# Antibody contacts with a YdhG-like domain

The target was a YdhG-like domain-containing protein from Bacteroidota: MMGPVKFSTVNEYIGTFSGIQKKRLQELRRIVKQAAPAKATEVISYNMPALKGNKVLVYYAAYPKHIGFYPTGSPVKVFAAALKNYKTSKGTIQFSLEEPLPAELIKEIVAYRIKEDSAILPSKKKAGSKK

The starting binder was an antibody Fv: VH: EVQLVQSGAEVKKPGSSVKVSCKASGGTFSTGTISWVRQAPGQGLEWMGVILGILDAKNYAQKFQGRVTITADESTSTAYMELSSLRSEDTAVYYCARIDGQGTWFQSWGQGTLVTVSS VL: NFMLTQPHSVSESPGKTVTISCTRSSGNIGSFYVQWYQQRPGSAPTTVIYENNKRPSGVPDRFSGSIDSSSNSASLTISGLKTEDEADYYCQSYGIGFGYSVFGGGTKLTVL

In silico complex, binder last:
Amino acid sequence: MMGPVKFSTVNEYIGTFSGIQKKRLQELRRIVKQAAPAKATEVISYNMPALKGNKVLVYYAAYPKHIGFYPTGSPVKVFAAALKNYKTSKGTIQFSLEEPLPAELIKEIVAYRIKEDSAILPSKKKAGSKK
Amino acid sequence: EVQLVQSGAEVKKPGSSVKVSCKASGGTFSTGTISWVRQAPGQGLEWMGVILGILDAKNYAQKFQGRVTITADESTSTAYMELSSLRSEDTAVYYCARIDGQGTWFQSWGQGTLVTVSS
Amino acid sequence: NFMLTQPHSVSESPGKTVTISCTRSSGNIGSFYVQWYQQRPGSAPTTVIYENNKRPSGVPDRFSGSIDSSSNSASLTISGLKTEDEADYYCQSYGIGFGYSVFGGGTKLTVL
Repeated sequence: MMGPVKFSTVNEYIGTFSGIQKKRLQELRRIVKQAAPAKATEVISYNMPALKGNKVLVYYAAYPKHIGFYPTGSPVKVFAAALKNYKTSKGTIQFSLEEPLPAELIKEIVAYRIKEDSAILPSKKKAGSKK
Repeated sequence: EVQLVQSGAEVKKPGSSVKVSCKASGGTFSTGTISWVRQAPGQGLEWMGVILGILDAKNYAQKFQGRVTITADESTSTAYMELSSLRSEDTAVYYCARIDGQGTWFQSWGQGTLVTVSS
Repeated sequence: NFMLTQPHSVSESPGKTVTISCTRSSGNIGSFYVQWYQQRPGSAPTTVIYENNKRPSGVPDRFSGSIDSSSNSASLTISGLKTEDEADYYCQSYGIGFGYSVFGGGTKLTVL
């Protein structure tokens, strides 16, 4: 049983679950890590698992009957056609616990988030700073 | 400290809808949660649902699933709760309550909005 | 889903100690943080305990919270009772899914 006690690691979070919720969380974690850039880290944010590049790329959490996937940025709009058979909102995609996760679609979404995150250049110069 | 100011009292007919607003000031709106909690006259607190603006993450109490819609407008730092198919049992004070950042308790409460449903 | 059950009322004399219970109907109480809120008539609630046993700034240390896993319950204890402690008290805890919250039915504390 998962609760809102504060988790320090993704392992701790997933470890509080059993059965199909744990299986789907482990599956999602694996897919997200496979798509992750080398510098990305797993963190806990809003007391749920997250993958962080320069900013947080994606969050995910277990619910009683689904996994909530929160890809931040633009992916729900960008992938609207591929997502038409999933329950979505502006920032949320729901995956049923009863079916295997759409691994390739999730990897594409993470890759899109990596591109958005990388568009923030780490060393931008101010106008006039070369004087 | 975040301050929450709610819209004014409303009188509604059964079968109609009500939409209550909750404007936040004094903090970063989208990184905290807004919950809606109601209290019927002489009764206890009843949680209705929550939104986190930065993720558009929402959840609703099972009792209100299908009748309640919670939304947020980041440009105005305002959350909304809409309750449809109103009945006399929906007469209550409706509170918004905020958890700042990644906290665990309702740190700020609005002043409450009385909604009266009468025929 | 789950319920949090509190006694309807408790009473005690100034200077004494009162304990208000909050029993969780399903799931392990220790797996979900418990908060306690105080509400005076005509006012919005305020927090007296969060994360089972922590106090917000400004709440006196005579307010304390605890968890009893064997009875699947939480308790709010108020020692050195003062007349201004007379209020309604609600426990609150979480379920599965983002932010899913439940309040207890509330306890009216009378200080006589």

Numbering is sequential along each chain. Antibody residues are labelled heavy or light, and all others belong to the target.

In the starting model, the light chain's CDR-L1 lay against the target's N-terminal segment, M1 to K6, while CDR-L3 reached M48, Y63 and P64. The heavy chain's CDR-H2 covered the loop tyrosine Y46, the strand tyrosines Y59, Y63 and Y70, and the loop from S89 to T92. CDR-H1 and CDR-H3 also met Y46.

All structures and binding outcomes here were predicted by computer, and none was measured. Each candidate was made from and compared with the baseline, the best design up to that point.

## The target's K6 and the surface around Y46

The first candidate combined heavy G53P in CDR-H2 with light N52D in CDR-L2, and predicted binding was improved. The asparagine had made no steady contact, whereas the aspartate's negative charge gave it a salt bridge with target K6. Neither glycine nor proline at heavy 53 held the target, although proline may have stiffened the loop. Elsewhere, the framework residue heavy E74 gained a salt bridge with K90, light F32 exchanged P4 for V5, and light Y33 lost V5. The new charge pairs offered a plausible explanation, but the two mutations were not separated. Both entered the baseline.

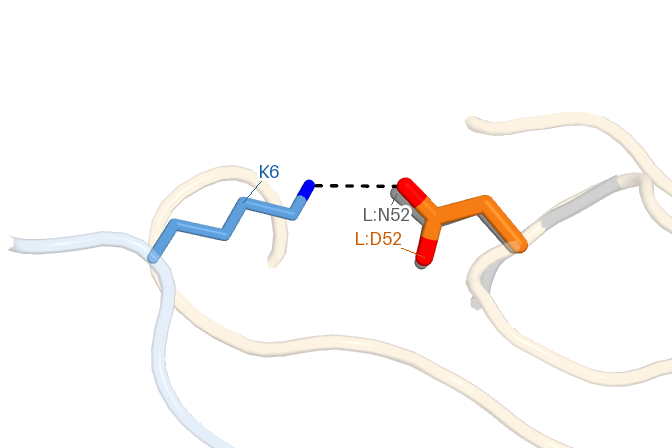
Light N52D beside target K6, with the old binder laid onto the new pose, the old side chain in gray, the new one in orange and the target residue in blue. In every panel, a dashed line is a polar contact in that particular model; some don't hold up in repeat predictions, and the text doesn't count them.

Heavy I54F in CDR-H2, paired with light Y94H in CDR-L3, came out ahead in the prediction. The isoleucine had no lasting contact in the baseline, but the phenylalanine rested against Y46 and Y59, where a larger, flat ring was presumably a better fit. At light 94, histidine touched P4 as tyrosine had. Heavy L55 also reached T72, light I96 reached F7, and light Y33 formed a main-chain hydrogen bond with P4. Both mutations were carried forward, their individual contributions unresolved.

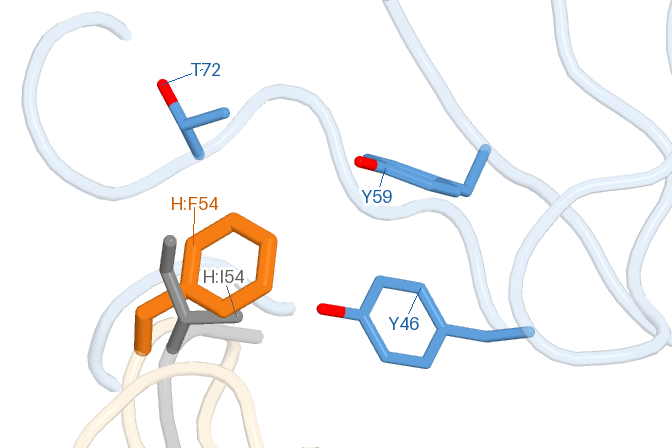
Heavy I54F with target Y46, Y59 and T72.

With heavy T31M in CDR-H1 and heavy Q102W in CDR-H3, the modelled interface deteriorated. Heavy 31 kept its backbone hydrogen bond to Y46. The glutamine had nestled against S45 and Y46, forming hydrogen bonds with S45 and the backbones of G3 and Y46. Tryptophan gave all this up for contact with M1, suggesting that it was too bulky for the niche. Neither mutation was kept.

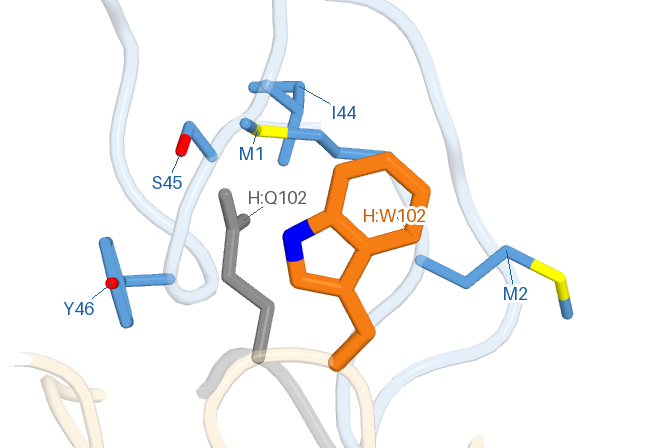
Heavy Q102W with target M1, M2, I44, S45 and Y46.

Heavy L52M in CDR-H2 and light E51G in CDR-L2 were together predicted to destabilize the complex. Methionine still met Y46, as leucine had, and light 51 had no stable contact in either form. However, nearby heavy F54 lost both Y46 and Y59. The cost therefore seemed indirect, although it could not be assigned to either mutation, and the baseline stood.

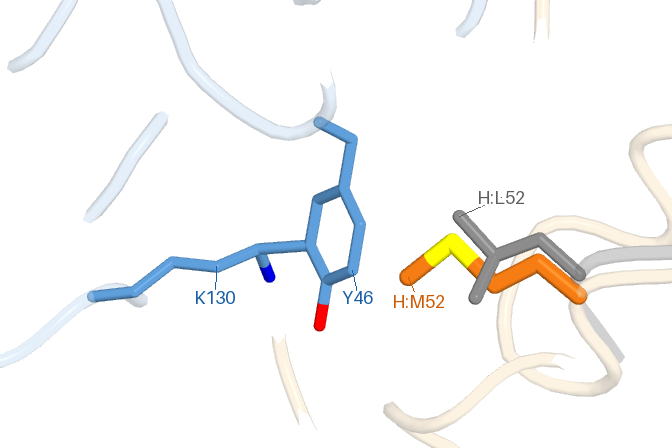
Heavy L52M with target Y46 and K130.

## Hydrogen bonds along the target's loops

When heavy D56G and heavy A57R were introduced into CDR-H2, predicted binding was sharply reduced. The aspartate had lain against K90, hydrogen-bonded to S89 and used its backbone to bond with K90 and T92. The alanine had sat against Y70. The candidate could not be placed reliably on the target, so its contacts were unknown, and it was set aside. Glycine may have removed a polar anchor and loosened the loop, while arginine may have been too large for the space beside Y70.

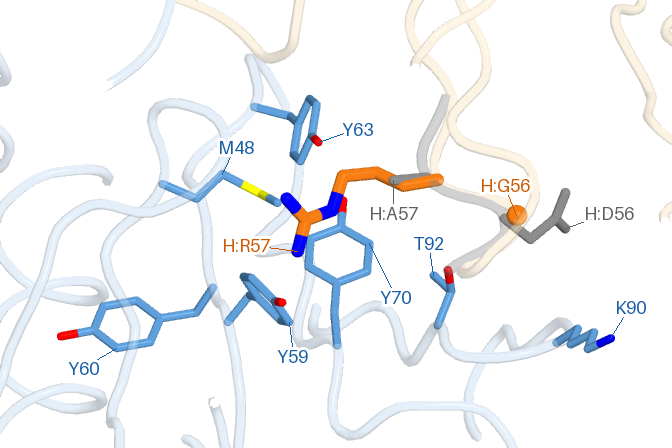
Heavy D56G and A57R laid onto the earlier design's pose, among target residues including Y59, Y63, Y70, K90 and T92.

Light S31A in CDR-L1 left predicted binding essentially unchanged. Serine and alanine made the same main-chain hydrogen bond with K6, so the hydroxyl appeared dispensable. The baseline retained serine.

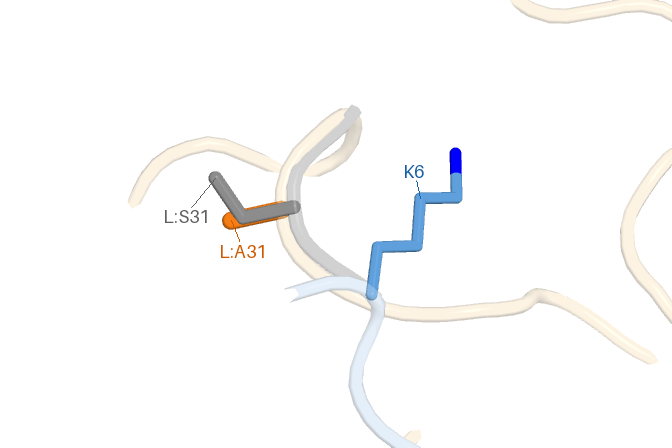
Light S31A beside target K6.

Heavy Q102K was predicted to be harmless. Lysine preserved the backbone bond with G3 and the packing against Y46, but lost the contacts with S45 and the hydrogen bond to the Y46 backbone. Heavy L55 also parted from T72. These losses apparently cost little, but without a gain the mutation was not adopted.

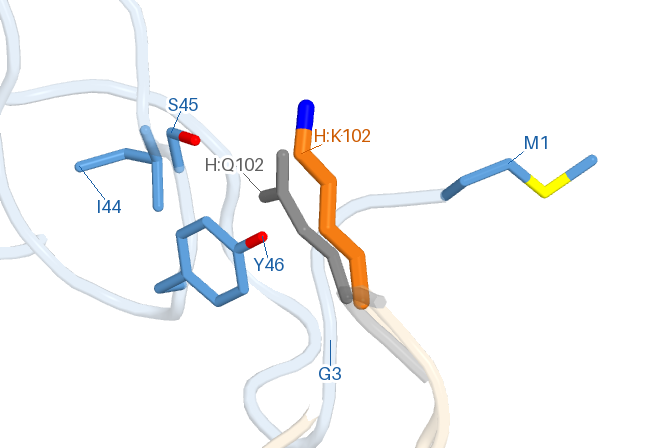
Heavy Q102K with target M1, G3, I44, S45 and Y46.

Heavy Q102D, combined with the reversion light H94Y, came out level with the baseline and did not replace it. Aspartate stayed against S45 and Y46 and bonded to the Y46 backbone, while losing the hydrogen bonds to G3 and S45. The restored tyrosine still touched P4. Heavy 102 had now tolerated either charge. Glutamine, lysine and aspartate all packed against Y46 where tryptophan did not, suggesting that this contact mattered more than charge.

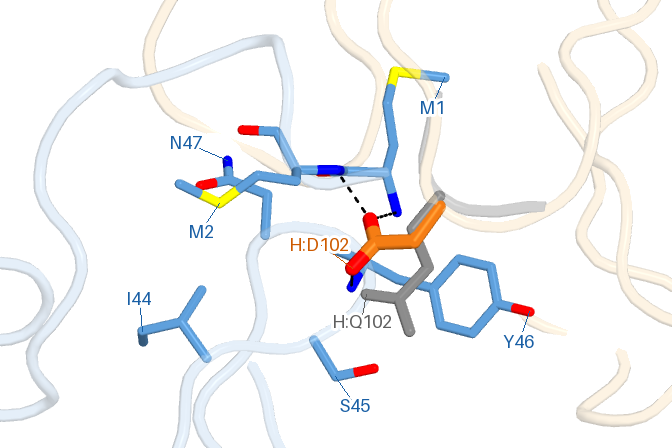
Heavy Q102D with target M1, M2 and the stretch from I44 to N47.

## CDR-L3 and the target's N-terminal region

Light G97Y in CDR-L3 was predicted to stabilize the complex. Glycine had made no consistent contact, whereas tyrosine settled against F17, A62, Y63 and P64 and hydrogen-bonded to the helix residue Q21. Its ring probably suited this largely nonpolar patch, with its hydroxyl available to the polar neighbour. As the only mutation, it could be credited with the gain, and it joined the baseline.

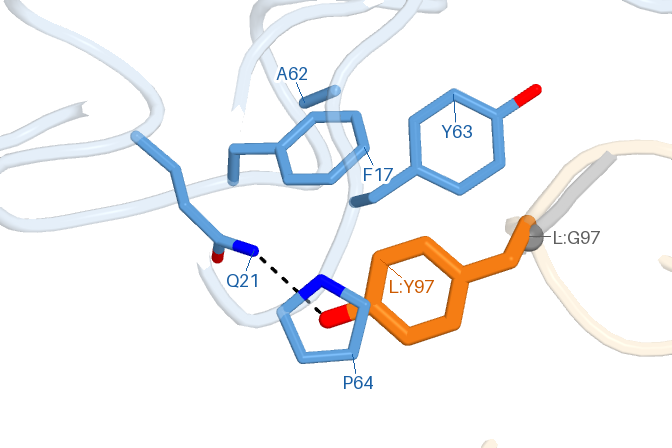
Light G97Y with target F17, Q21, A62, Y63 and P64.

Light Y33F in CDR-L1 and light H94T made no appreciable difference to the prediction. Phenylalanine kept the tyrosine's packing against P4 and K6 and its backbone bond with P4, and added contact with M2. Threonine took over the histidine's contact with P4. Neither the tyrosine hydroxyl nor the histidine ring seemed essential, and the baseline stayed as it was.

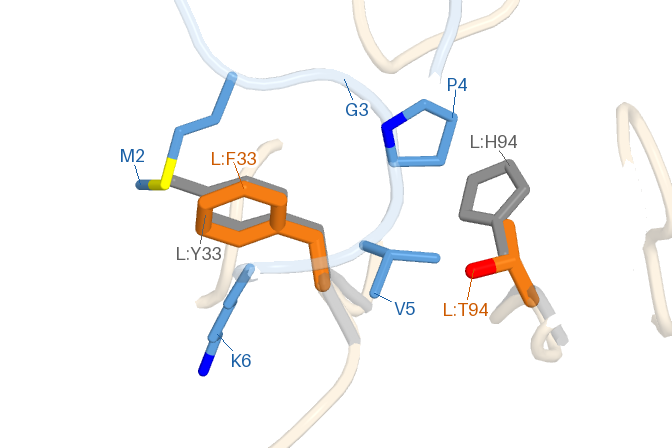
Light Y33F and H94T beside target residues M2 to K6.

Heavy T31N together with light H94G was predicted to be neutral and was not retained. Asparagine maintained the backbone bond to Y46, as threonine and methionine had. Glycine at light 94 lost contact with P4, implying that this contact contributed little, unless the other mutation compensated.

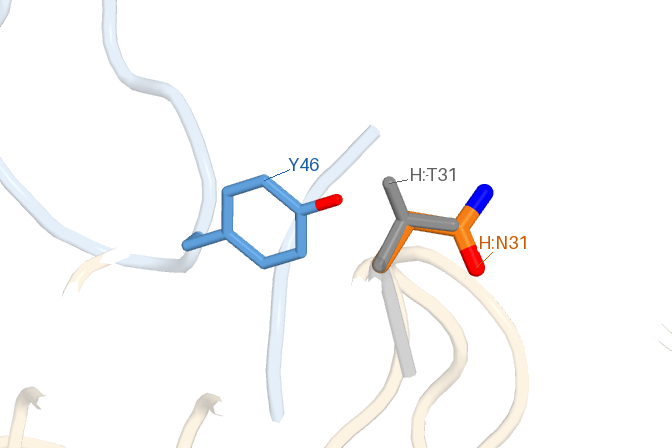
Heavy T31N beside target Y46.

Pairing light F32Y in CDR-L1 with light H94G left the modelled interface about as favorable as before. Either aromatic ring at light 32 lay against V5. Light 94 again lost P4, and this time so did heavy T104, further suggesting that some packing around that proline was expendable. The baseline was kept.

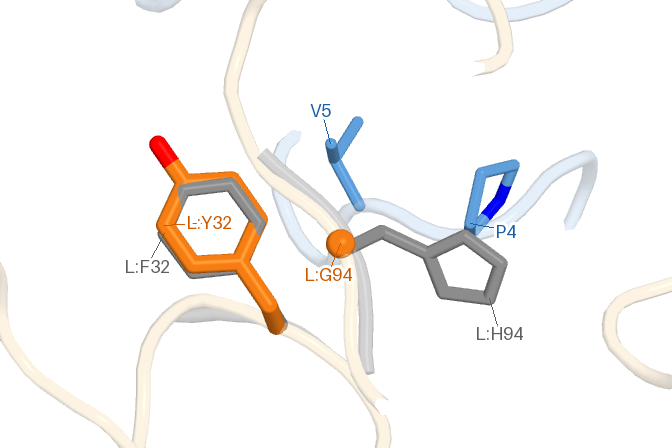
Light F32Y and H94G with target P4 and V5.

## The CDR-H2 and CDR-L1 surfaces

Heavy L52K and heavy L55I were jointly predicted to be harmful. Lysine remained against Y46. The leucine at heavy 55 had touched Y59 and Y70 and made a backbone bond to T92; isoleucine kept only Y59 of these and picked up Y46 and M48. Heavy T31 lost its bond to Y46, while target K90 lost its packing with heavy D56 and its salt bridge with heavy E74. New hydrogen bonds, from heavy D56 to the K90 and G91 backbones and from heavy Q102 to G3, evidently did not compensate. The added charge or the altered branching may have shifted the loop, and both mutations were dropped.

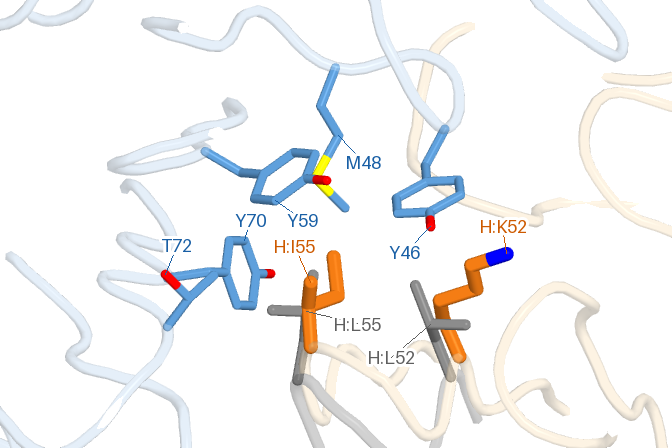
Heavy L55I and L52K with target Y46, M48, Y59, Y70 and T72.

After light G30W in CDR-L1, predicted binding was about the same. The backbone hydrogen bond to K6 persisted, and the large ring found no additional partner, which probably explained its lack of effect. Glycine remained in the baseline.

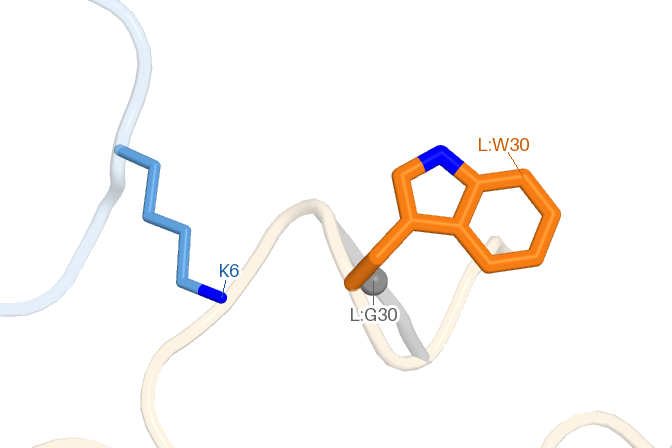
Light G30W beside target K6.

## The interface as a whole

The best design overall carried heavy G53P and I54F with light N52D, Y94H and G97Y. It came out far ahead of the starting antibody in the prediction, and its interface was modelled with confidence.

Its sequence was: VH: EVQLVQSGAEVKKPGSSVKVSCKASGGTFSTGTISWVRQAPGQGLEWMGVILPFLDAKNYAQKFQGRVTITADESTSTAYMELSSLRSEDTAVYYCARIDGQGTWFQSWGQGTLVTVSS VL: NFMLTQPHSVSESPGKTVTISCTRSSGNIGSFYVQWYQQRPGSAPTTVIYEDNKRPSGVPDRFSGSIDSSSNSASLTISGLKTEDEADYYCQSHGIYFGYSVFGGGTKLTVL

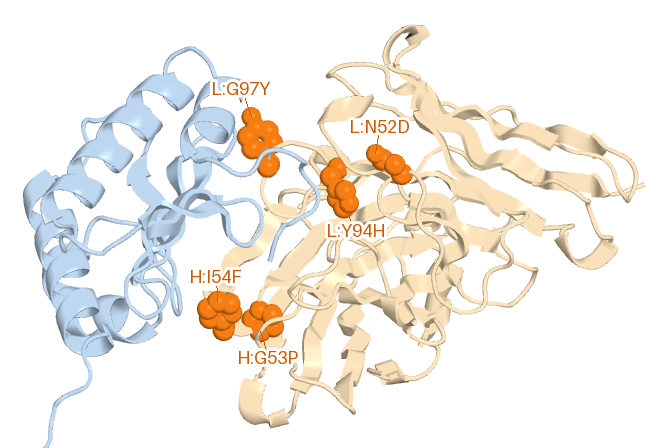
The whole final complex, with the target in pale blue, the binder in pale orange and the side chains that differ from the start as orange spheres.

The predictions favored a hydrophobic CDR-H2 face over the target's Y46, Y59 and Y70, with leucines at heavy 52 and 55, an aromatic ring at heavy 54 and a small residue at heavy 57. They also favored designs with acidic side chains at the polar edges: heavy D56 at S89, heavy E74 at K90 and light D52 at K6. Much of this evidence came from paired mutations, and heavy E74 was never varied. The clearest single preference was for tyrosine at light 97, against F17, Q21 and A62 to P64.

Heavy 102 accepted polar or charged side chains that stayed against Y46. Light 30 and 31, which bonded through their backbones, tolerated the substitutions tried, as did light 94, while light 32 and 33 accepted either phenylalanine or tyrosine. The combinations to avoid, according to the predictions, were those that put tryptophan at heavy 102, rearranged the packing of heavy 52 to 55 or, above all, replaced heavy D56 and A57 with glycine and arginine.